User: The target is the uncharacterized 10.2 kDa protein in the GpA 5' region of Escherichia phage P2.

Target sequence: MSIRIEIGERYVVTSDSFQFILHEKKRAESGKNAGQEWLAVVGYYPKLSQLVSGLMHHDILTGSAKSFADLNVQVEQLSKRCSEAFGSYGR

Starting minibinder: NEEDEEANYTPEEVKELLKEFKKSYKKIKRIHFRISRFFIKTHGLSGSEAAIERDIERSFKVVESSLIKWSVKNQGESKKKMLKAIQ

Folding the sequences together gives this model.
Amino acid sequence: MSIRIEIGERYVVTSDSFQFILHEKKRAESGKNAGQEWLAVVGYYPKLSQLVSGLMHHDILTGSAKSFADLNVQVEQLSKRCSEAFGSYGR
Amino acid sequence: NEEDEEANYTPEEVKELLKEFKKSYKKIKRIHFRISRFFIKTHGLSGSEAAIERDIERSFKVVESSLIKWSVKNQGESKKKMLKAIQ
């Protein structure tokens, strides 16, 4: 079982035989490889609910929101990106 | 504001902070359920709804902890007070 689901521009979900793998897209800021992108592993999750929790955990703690209003907008945007990503994938 | 580093909130400021925290907690919990159920539905998972809901509730503890940690870092309030606000 092999999947690749892009959630917005920041996250990619893949799987192996046993679990979901959450990745964050990273970009080299300088050096000879400036502008190159790679996937950094955020976490491994055997259940879908755990994947969702891990995604929200990472996005909340690494995001730029400084107020509850901004945080709620950020989380709502993540929800929208997930719905778009999973809706098209589940055909 | 340079005085923000003190974290000495007035009683009214604390009241408003906890009110906003509780709103955010409820909203984030609802969105977590929505995302989890959408994901489950699109991947054809089966099982009792009660078991699925318990699994989602259990996994939400991670998000709950994240919100508390975020609140302490970005709003300057104590972890103990944030934990009590969601009970």
């Amino acid at each position: 079982m092999s999947i690749r689901i892009e959630i917005g521009e920041r996250y990619v979900v893949t799987s192996d035989s046993f679990q979901f793998i959450l990745h964050e897209k990273k970009r080299a800021e300088s050096g000879k490889n400036a502008g190159q992108e790679w996937l950094a592993v955020v976490g491994y999750y055997p259940k879908l609910s755990q994947l969702v929790s891990g995604l929200m955990h990472h996005d909340i703690l690494t995001g730029s929101a400084k107020s509850f209003a901004d945080l709620n907008v950020q989380v709502e945007q993540l929800s929208k990106r997930c719905s778009e990503a999973f809706g098209s994938y589940g055909r | 504001n340079e005085e923000d580093e003190e974290a000495n909130y007035t009683p009214e400021e604390v009241k408003e902070l906890l009110k906003e925290f509780k709103k955010s907690y409820k909203k984030i919990k609802r969105i977590h359920f929505r995302i989890s159920r959408f994901f489950i539905k699109t991947h054809g998972l089966s099982g009792s709804e009660a078991a699925i809901e318990r699994d989602i509730e259990r996994s939400f503890k991670v998000v709950e902890s994240s919100l508390i940690k975020w609140s302490v870092k970005n709003q300057g309030e104590s972890k103990k007070k944030m934990l009590k606000a969601i009970q």

All structures and binding effects here come from computation rather than measurement.

In the first trial, binder D55, in helix 2, forms a salt bridge with target K47 and a hydrogen bond with S49. With the mutation D55→Q, would you expect a stronger or weaker binder?

Advisor: Neither; predicted binding is comparable. Q55 still bonds to target S49, so the salt bridge seems dispensable. The parent sequence, meaning the best design so far, stays unchanged.

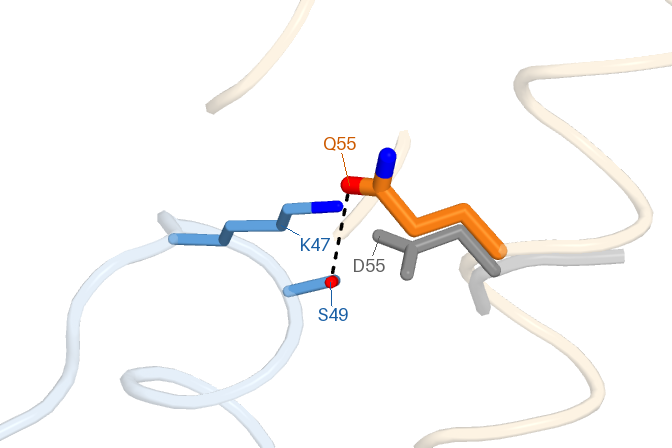
D55→Q beside target K47 and S49, with the old side chain gray, the new one orange and target residues blue. These views use one predicted model apiece and draw its polar contacts as dashes; some don't hold up in repeat predictions, and the text doesn't count them.

User: Binder S59, in helix 2, touches target Q50 and hydrogen-bonds to S53 and the S49 backbone. Is predicted binding lower or higher after S59→H?

Advisor: Far lower, and the binder can no longer be placed reliably. A histidine ring is probably too bulky this close to the target helix.

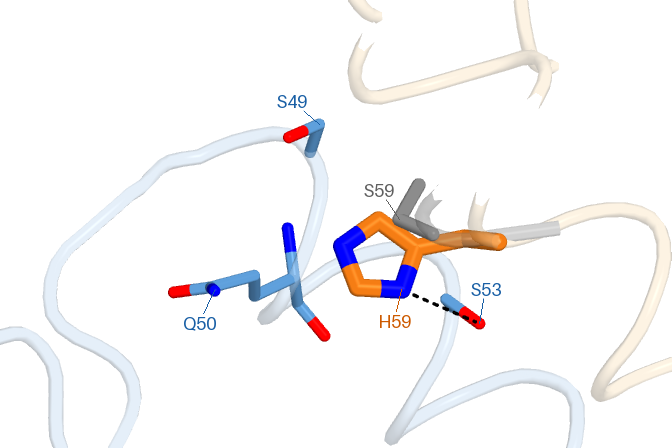
S59→H beside target S49, Q50 and S53.

User: In helix 1, binder F38 rests against target F86 and G87. Does F38→V weaken or strengthen binding?

Advisor: Neither; it's predicted to hold steady. V38 loses target G87 but still meets F86, suggesting that a smaller nonpolar group suffices.

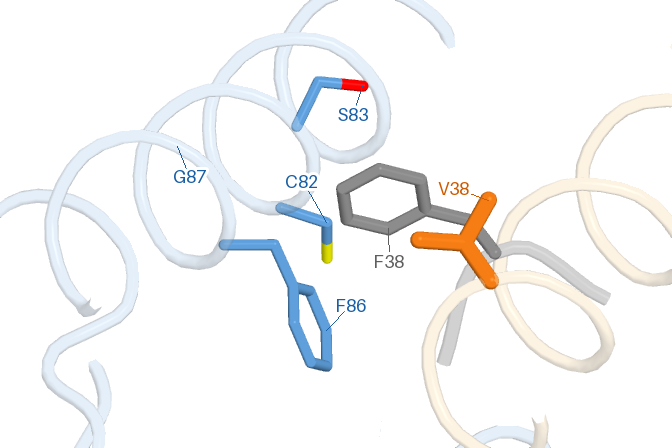
F38→V beside target C82, S83, F86 and G87.

User: Binder N74, late in helix 2, hydrogen-bonds to target K66. In the model, does N74→D tighten or loosen the complex?

Advisor: It loosens the modelled complex greatly, although an acid might seem suited to a lysine neighbor. Losing the amide's hydrogen-bond donor may matter, but there is no dependable structure to show why.

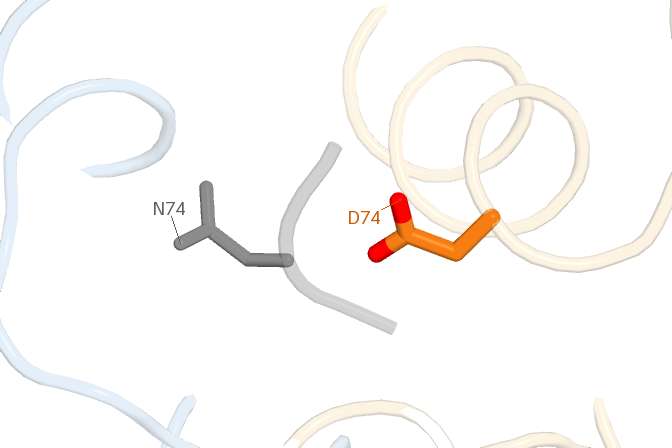
N74→D, with the parent binder laid onto the new pose.

User: Binder F39 contacts target L48, V52 and F86, while binder S66 hydrogen-bonds to target H57 and touches L61. Do F39→M and S66→A together improve binding?

Advisor: Yes, predicted binding goes up, and both enter the parent sequence. M39 keeps target V52 and F86, and A66 sits against target H57, I60 and L61. Flexible methionine may fit more easily, and helix-favoring alanine may suit that largely nonpolar patch, but their effects can't be separated.

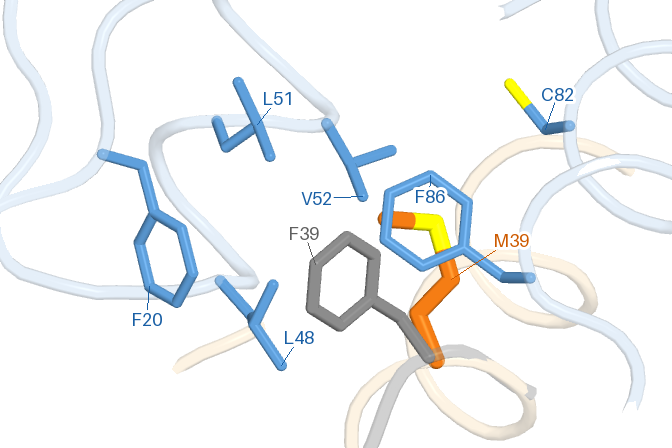
F39→M beside target L48, V52, C82 and F86.

User: Binder I31, in helix 1, lies against target V75 and E76. Would I31→W give a stronger or weaker binder?

Advisor: Neither; the prediction is much as before. W31 also reaches target N72 and S79, but binder S24, K27 and R34 lose contacts, perhaps cancelling the gain.

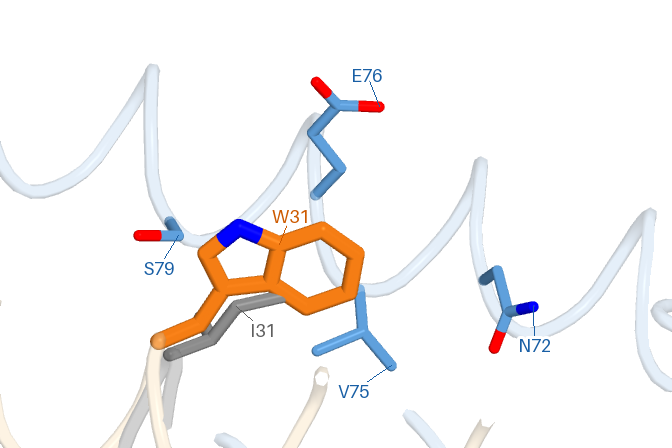
I31→W beside target N72, V75, E76 and S79.

User: At the end of helix 1, binder T42 grazes target F86, while binder H43 leans on it and hydrogen-bonds to its backbone. Is binding lower or higher after T42→I and H43→L?

Advisor: Slightly higher in the prediction, and both are carried forward. I42 rests on target F86, and L43 nestles among target F20, L48, F86 and Y89. The pair probably covers this hydrophobic cluster better than polar residues do.

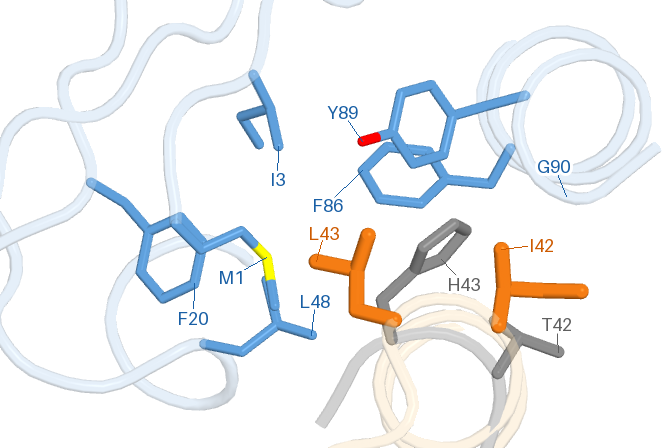
T42→I and H43→L beside target F20, L48, F86 and Y89.

User: In helix 2, binder W70 contacts target I60, A65, K66, S67, F68 and L71, and hydrogen-bonds to the A65 backbone. Binder S71 just brushes target F68. Do W70→L and S71→V weaken or strengthen binding?

Advisor: They weaken predicted binding sharply, leaving the binder's placement uncertain. Leucine plausibly cannot fill the space of the broad tryptophan ring, though this trial doesn't isolate either mutation.

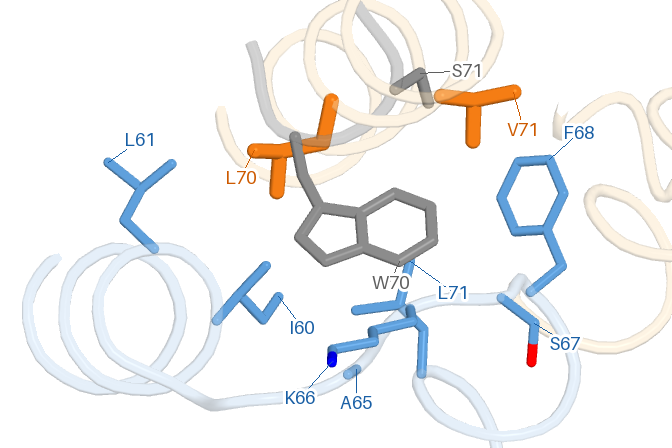
W70→L and S71→V beside target I60, A65, F68 and L71.

User: Binder D55 sits against target K47 in a salt bridge. Does D55→E tighten or loosen the complex?

Advisor: Neither; the modelled complex is about as tight. The longer E55 keeps the bridge and adds a hydrogen bond to target S49, apparently for little benefit.

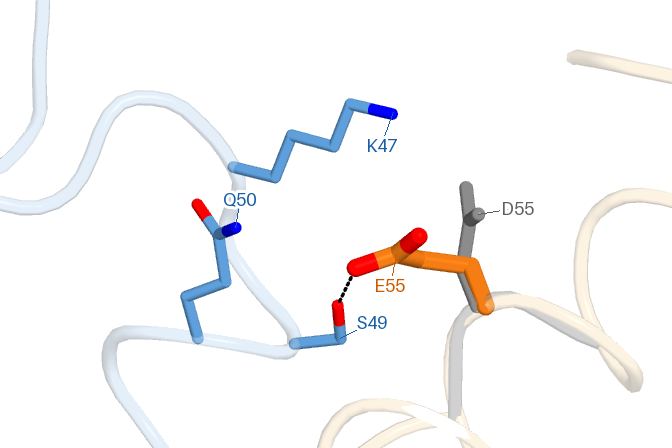
D55→E beside target K47, S49 and Q50.

User: In helix 1, binder E20 touches target F68, and binder I35 touches target V52, M56, S79 and C82. Do E20→Q and I35→L make it bind better?

Advisor: No, predicted binding stays about the same. Q20 keeps target F68, and L35 keeps all but target M56. Both mutations roughly preserve size, which may be why they are tolerated.

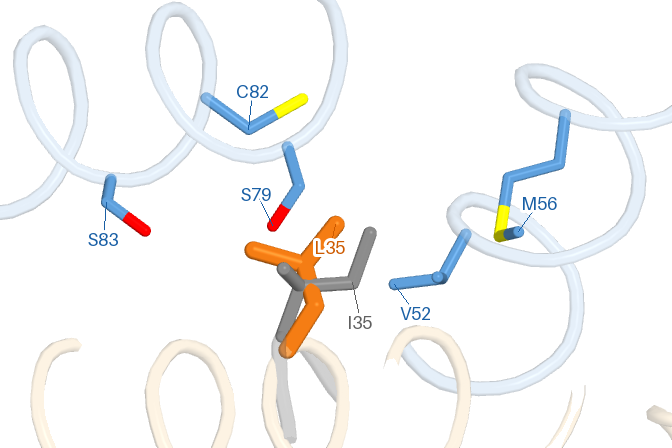
I35→L beside target V52, M56, S79 and C82.

User: Binder E77, in the loop after helix 2, has no lasting contact with the target. Would you call the E77→L variant a stronger or weaker binder?

Advisor: Stronger, by prediction, and it becomes the parent sequence. L77 settles on target F68, as does binder S71, while binder S24 loses touch with it. Leucine likely shields this aromatic ring from water in a way charged glutamate cannot.

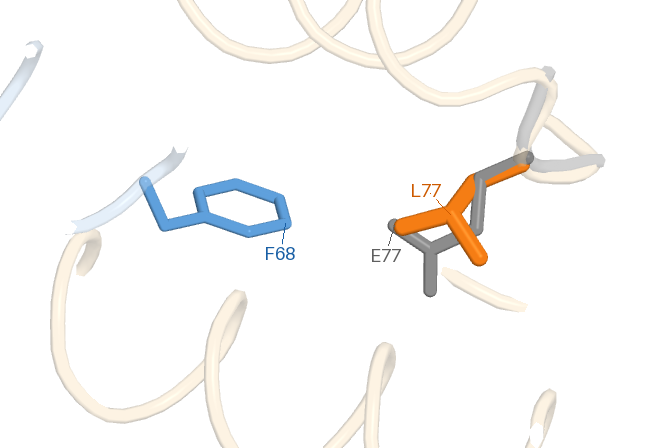
E77→L beside target F68.

User: Binder I35 now meets target V52, S79 and C82, and binder S59 touches target S49 and bonds to its backbone. Is binding lower or higher after I35→L and S59→A?

Advisor: Neither; computed binding is essentially the same. L35 keeps target V52 and C82. A59 still touches target S49, and its backbone bonds to target S53. Given the histidine result, smallness seems to matter more at binder position 59 than the hydroxyl.

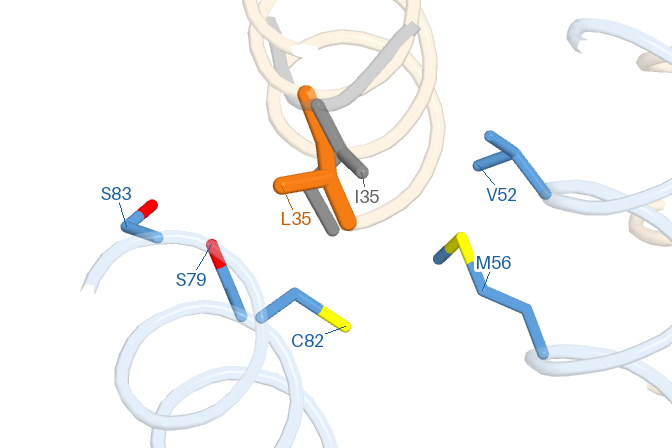
I35→L with target V52, S79 and C82.

User: Does I35→L alone, at that same contact with target V52, S79 and C82, weaken or strengthen binding?

Advisor: Neither; it's steady in the model. L35 again gives up target S79 but holds V52 and C82, so either branched shape appears adequate.

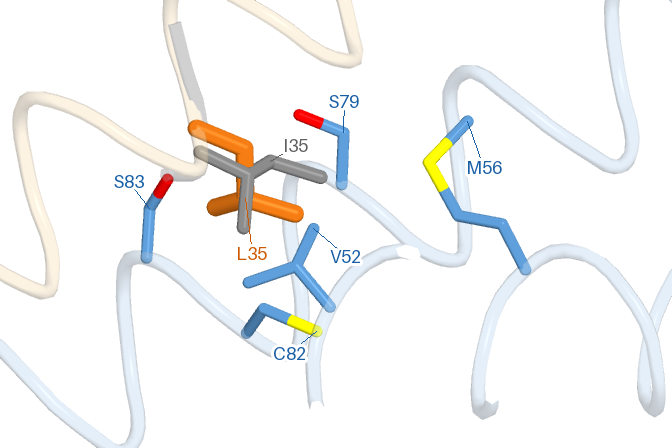
I35→L near target V52, M56, S79, C82 and S83.

User: Binder W70 still lies among target I60, L71 and the A65 to F68 stretch, and binder S71 now touches target F68. Do W70→F and S71→V tighten or loosen the complex?

Advisor: Neither; modelled binding hardly changes. F70 loses target F68 and the A65 hydrogen bond but keeps the other contacts, while V71 touches target F68. This points to the missing aromatic ring as the earlier problem with leucine, although the parent sequence has since gained L77.

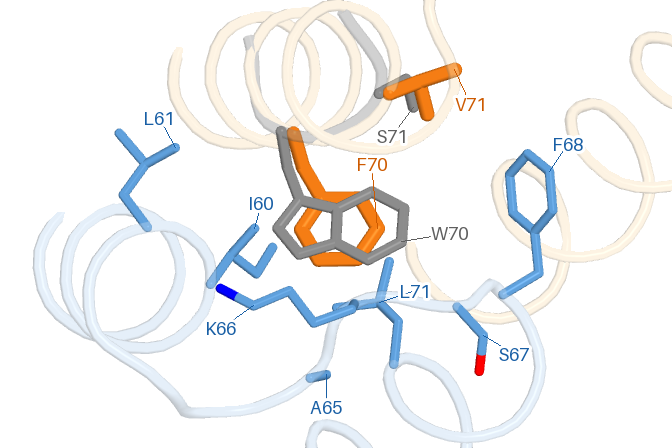
W70→F and S71→V beside target I60, A65, F68 and L71.

User: Binder V62, in helix 2, contacts target S53 and H57. Does V62→R make it bind better?

Advisor: No, expected binding stays about level. R62 keeps both, reaches target Y45 and hydrogen-bonds to the target Q50 backbone. The cost of ordering a long, charged side chain may offset those additions.

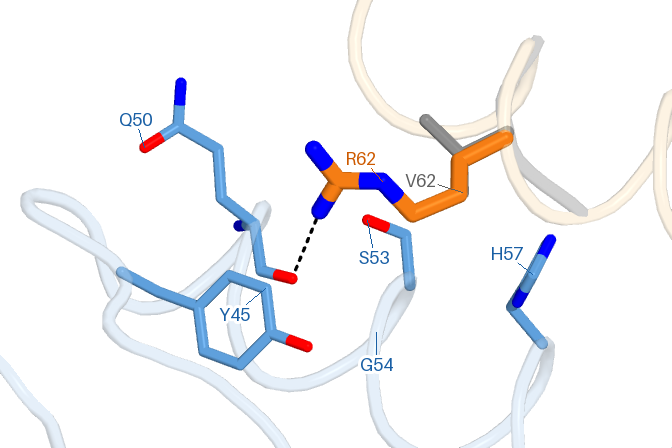
V62→R beside target Y45, Q50, S53 and H57.

User: Binder I28, in helix 1, rests on target V75. Would I28→W make a stronger or weaker binder?

Advisor: Weaker, in the prediction. W28 reaches target V52, M56, L78, S79 and C82, but the binder shifts, and its E20 and F21 leave target F68. The ring probably doesn't fit the original arrangement.

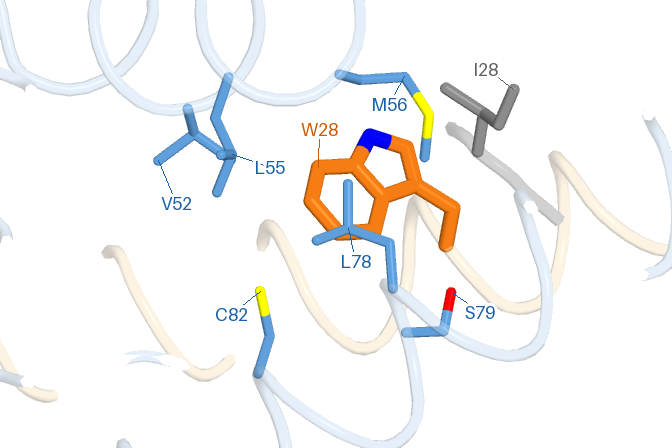
I28→W beside target V52, M56, L78, S79 and C82, with the parent binder laid onto the new pose.

User: Binder F38 covers target S83, F86 and G87, and binder V62 meets target S53 and H57. Is binding lower or higher after F38→L and V62→R?

Advisor: Neither; it is predicted to be much the same. L38 retains target S83 and F86, while R62 keeps valine's partners and hydrogen-bonds to target S53. Both positions again look permissive.

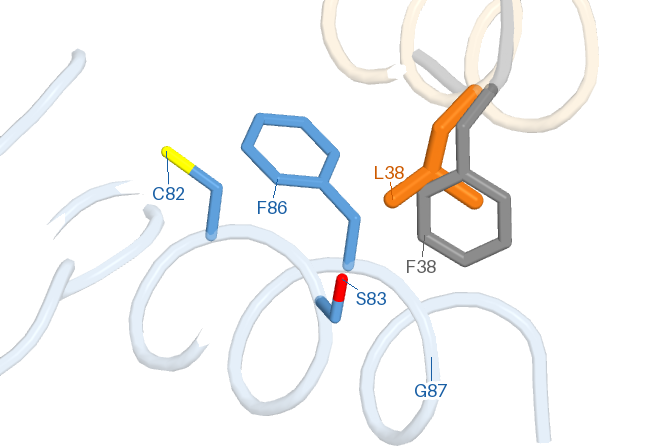
F38→L beside target C82, S83, F86 and G87.

User: In helix 1, binder K27 touches target N72 and forms a salt bridge with E76. Binder M39 contacts target L48, V52, C82 and F86. Do K27→N and M39→I weaken or strengthen binding?

Advisor: Neither; computed binding holds steady. N27 only skims its partners, and I39 keeps target L48 and F86. Binder R30 takes up a salt bridge with target E76, which may compensate.

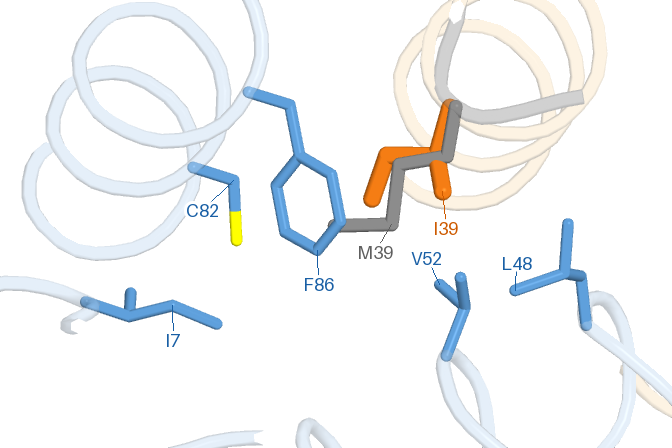
M39→I beside target L48, V52, C82 and F86.

User: In helix 2, binder D55 pairs with target K47, and binder V63 lies on target S53 and M56. Do D55→Q and V63→M tighten or loosen the complex?

Advisor: Neither; modelled affinity is comparable. Q55 trades the salt bridge for a hydrogen bond to target S49, and M63 keeps valine's partners. The longer side chain seems tolerated, though binder A66 loses target I60 and L61.

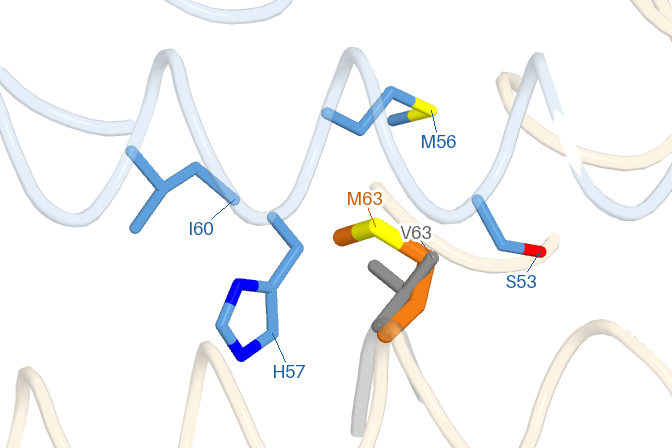
V63→M beside target S53, M56, H57 and I60.

User: Which design comes out best overall?

Advisor: The one carrying F39→M, T42→I, H43→L, S66→A and E77→L. It is predicted to bind far better than the start, with a confidently modelled interface.

Its sequence: NEEDEEANYTPEEVKELLKEFKKSYKKIKRIHFRISRFMIKILGLSGSEAAIERDIERSFKVVESALIKWSVKNQGLSKKKMLKAIQ

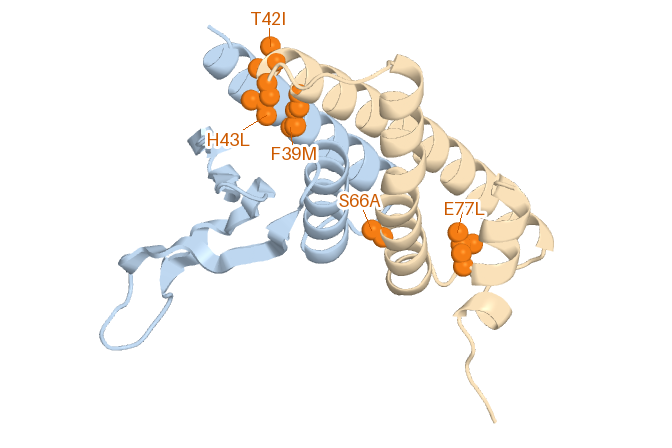
The whole final complex, with the target pale blue, the binder pale orange and side chains that differ from the start as orange spheres.

User: What does this target want from a binder?

Advisor: The predictions favor nonpolar cover at both ends of the site. Binder M39, I42 and L43 cover the patch formed by target F20, L48, F86 and Y89, while binder L17, F21, W70 and L77 surround target F68. Of the retained mutations, only E77→L is shown to help alone.

Along helix 2, they favor a small residue at binder position 59, alanine at 66 (tried alongside M39), an aromatic ring at 70 and asparagine over aspartate at 74. In helix 1, isoleucine suits position 28, and isoleucine or leucine suits 35. Binder positions 31, 38, 55, 62 and 63 accept the replacements tried, with no clear predicted gain from added hydrogen bonds.

They argue against bulky rings at binder positions 28 and 59, aspartate at 74, and leucine at 70 paired with valine at 71.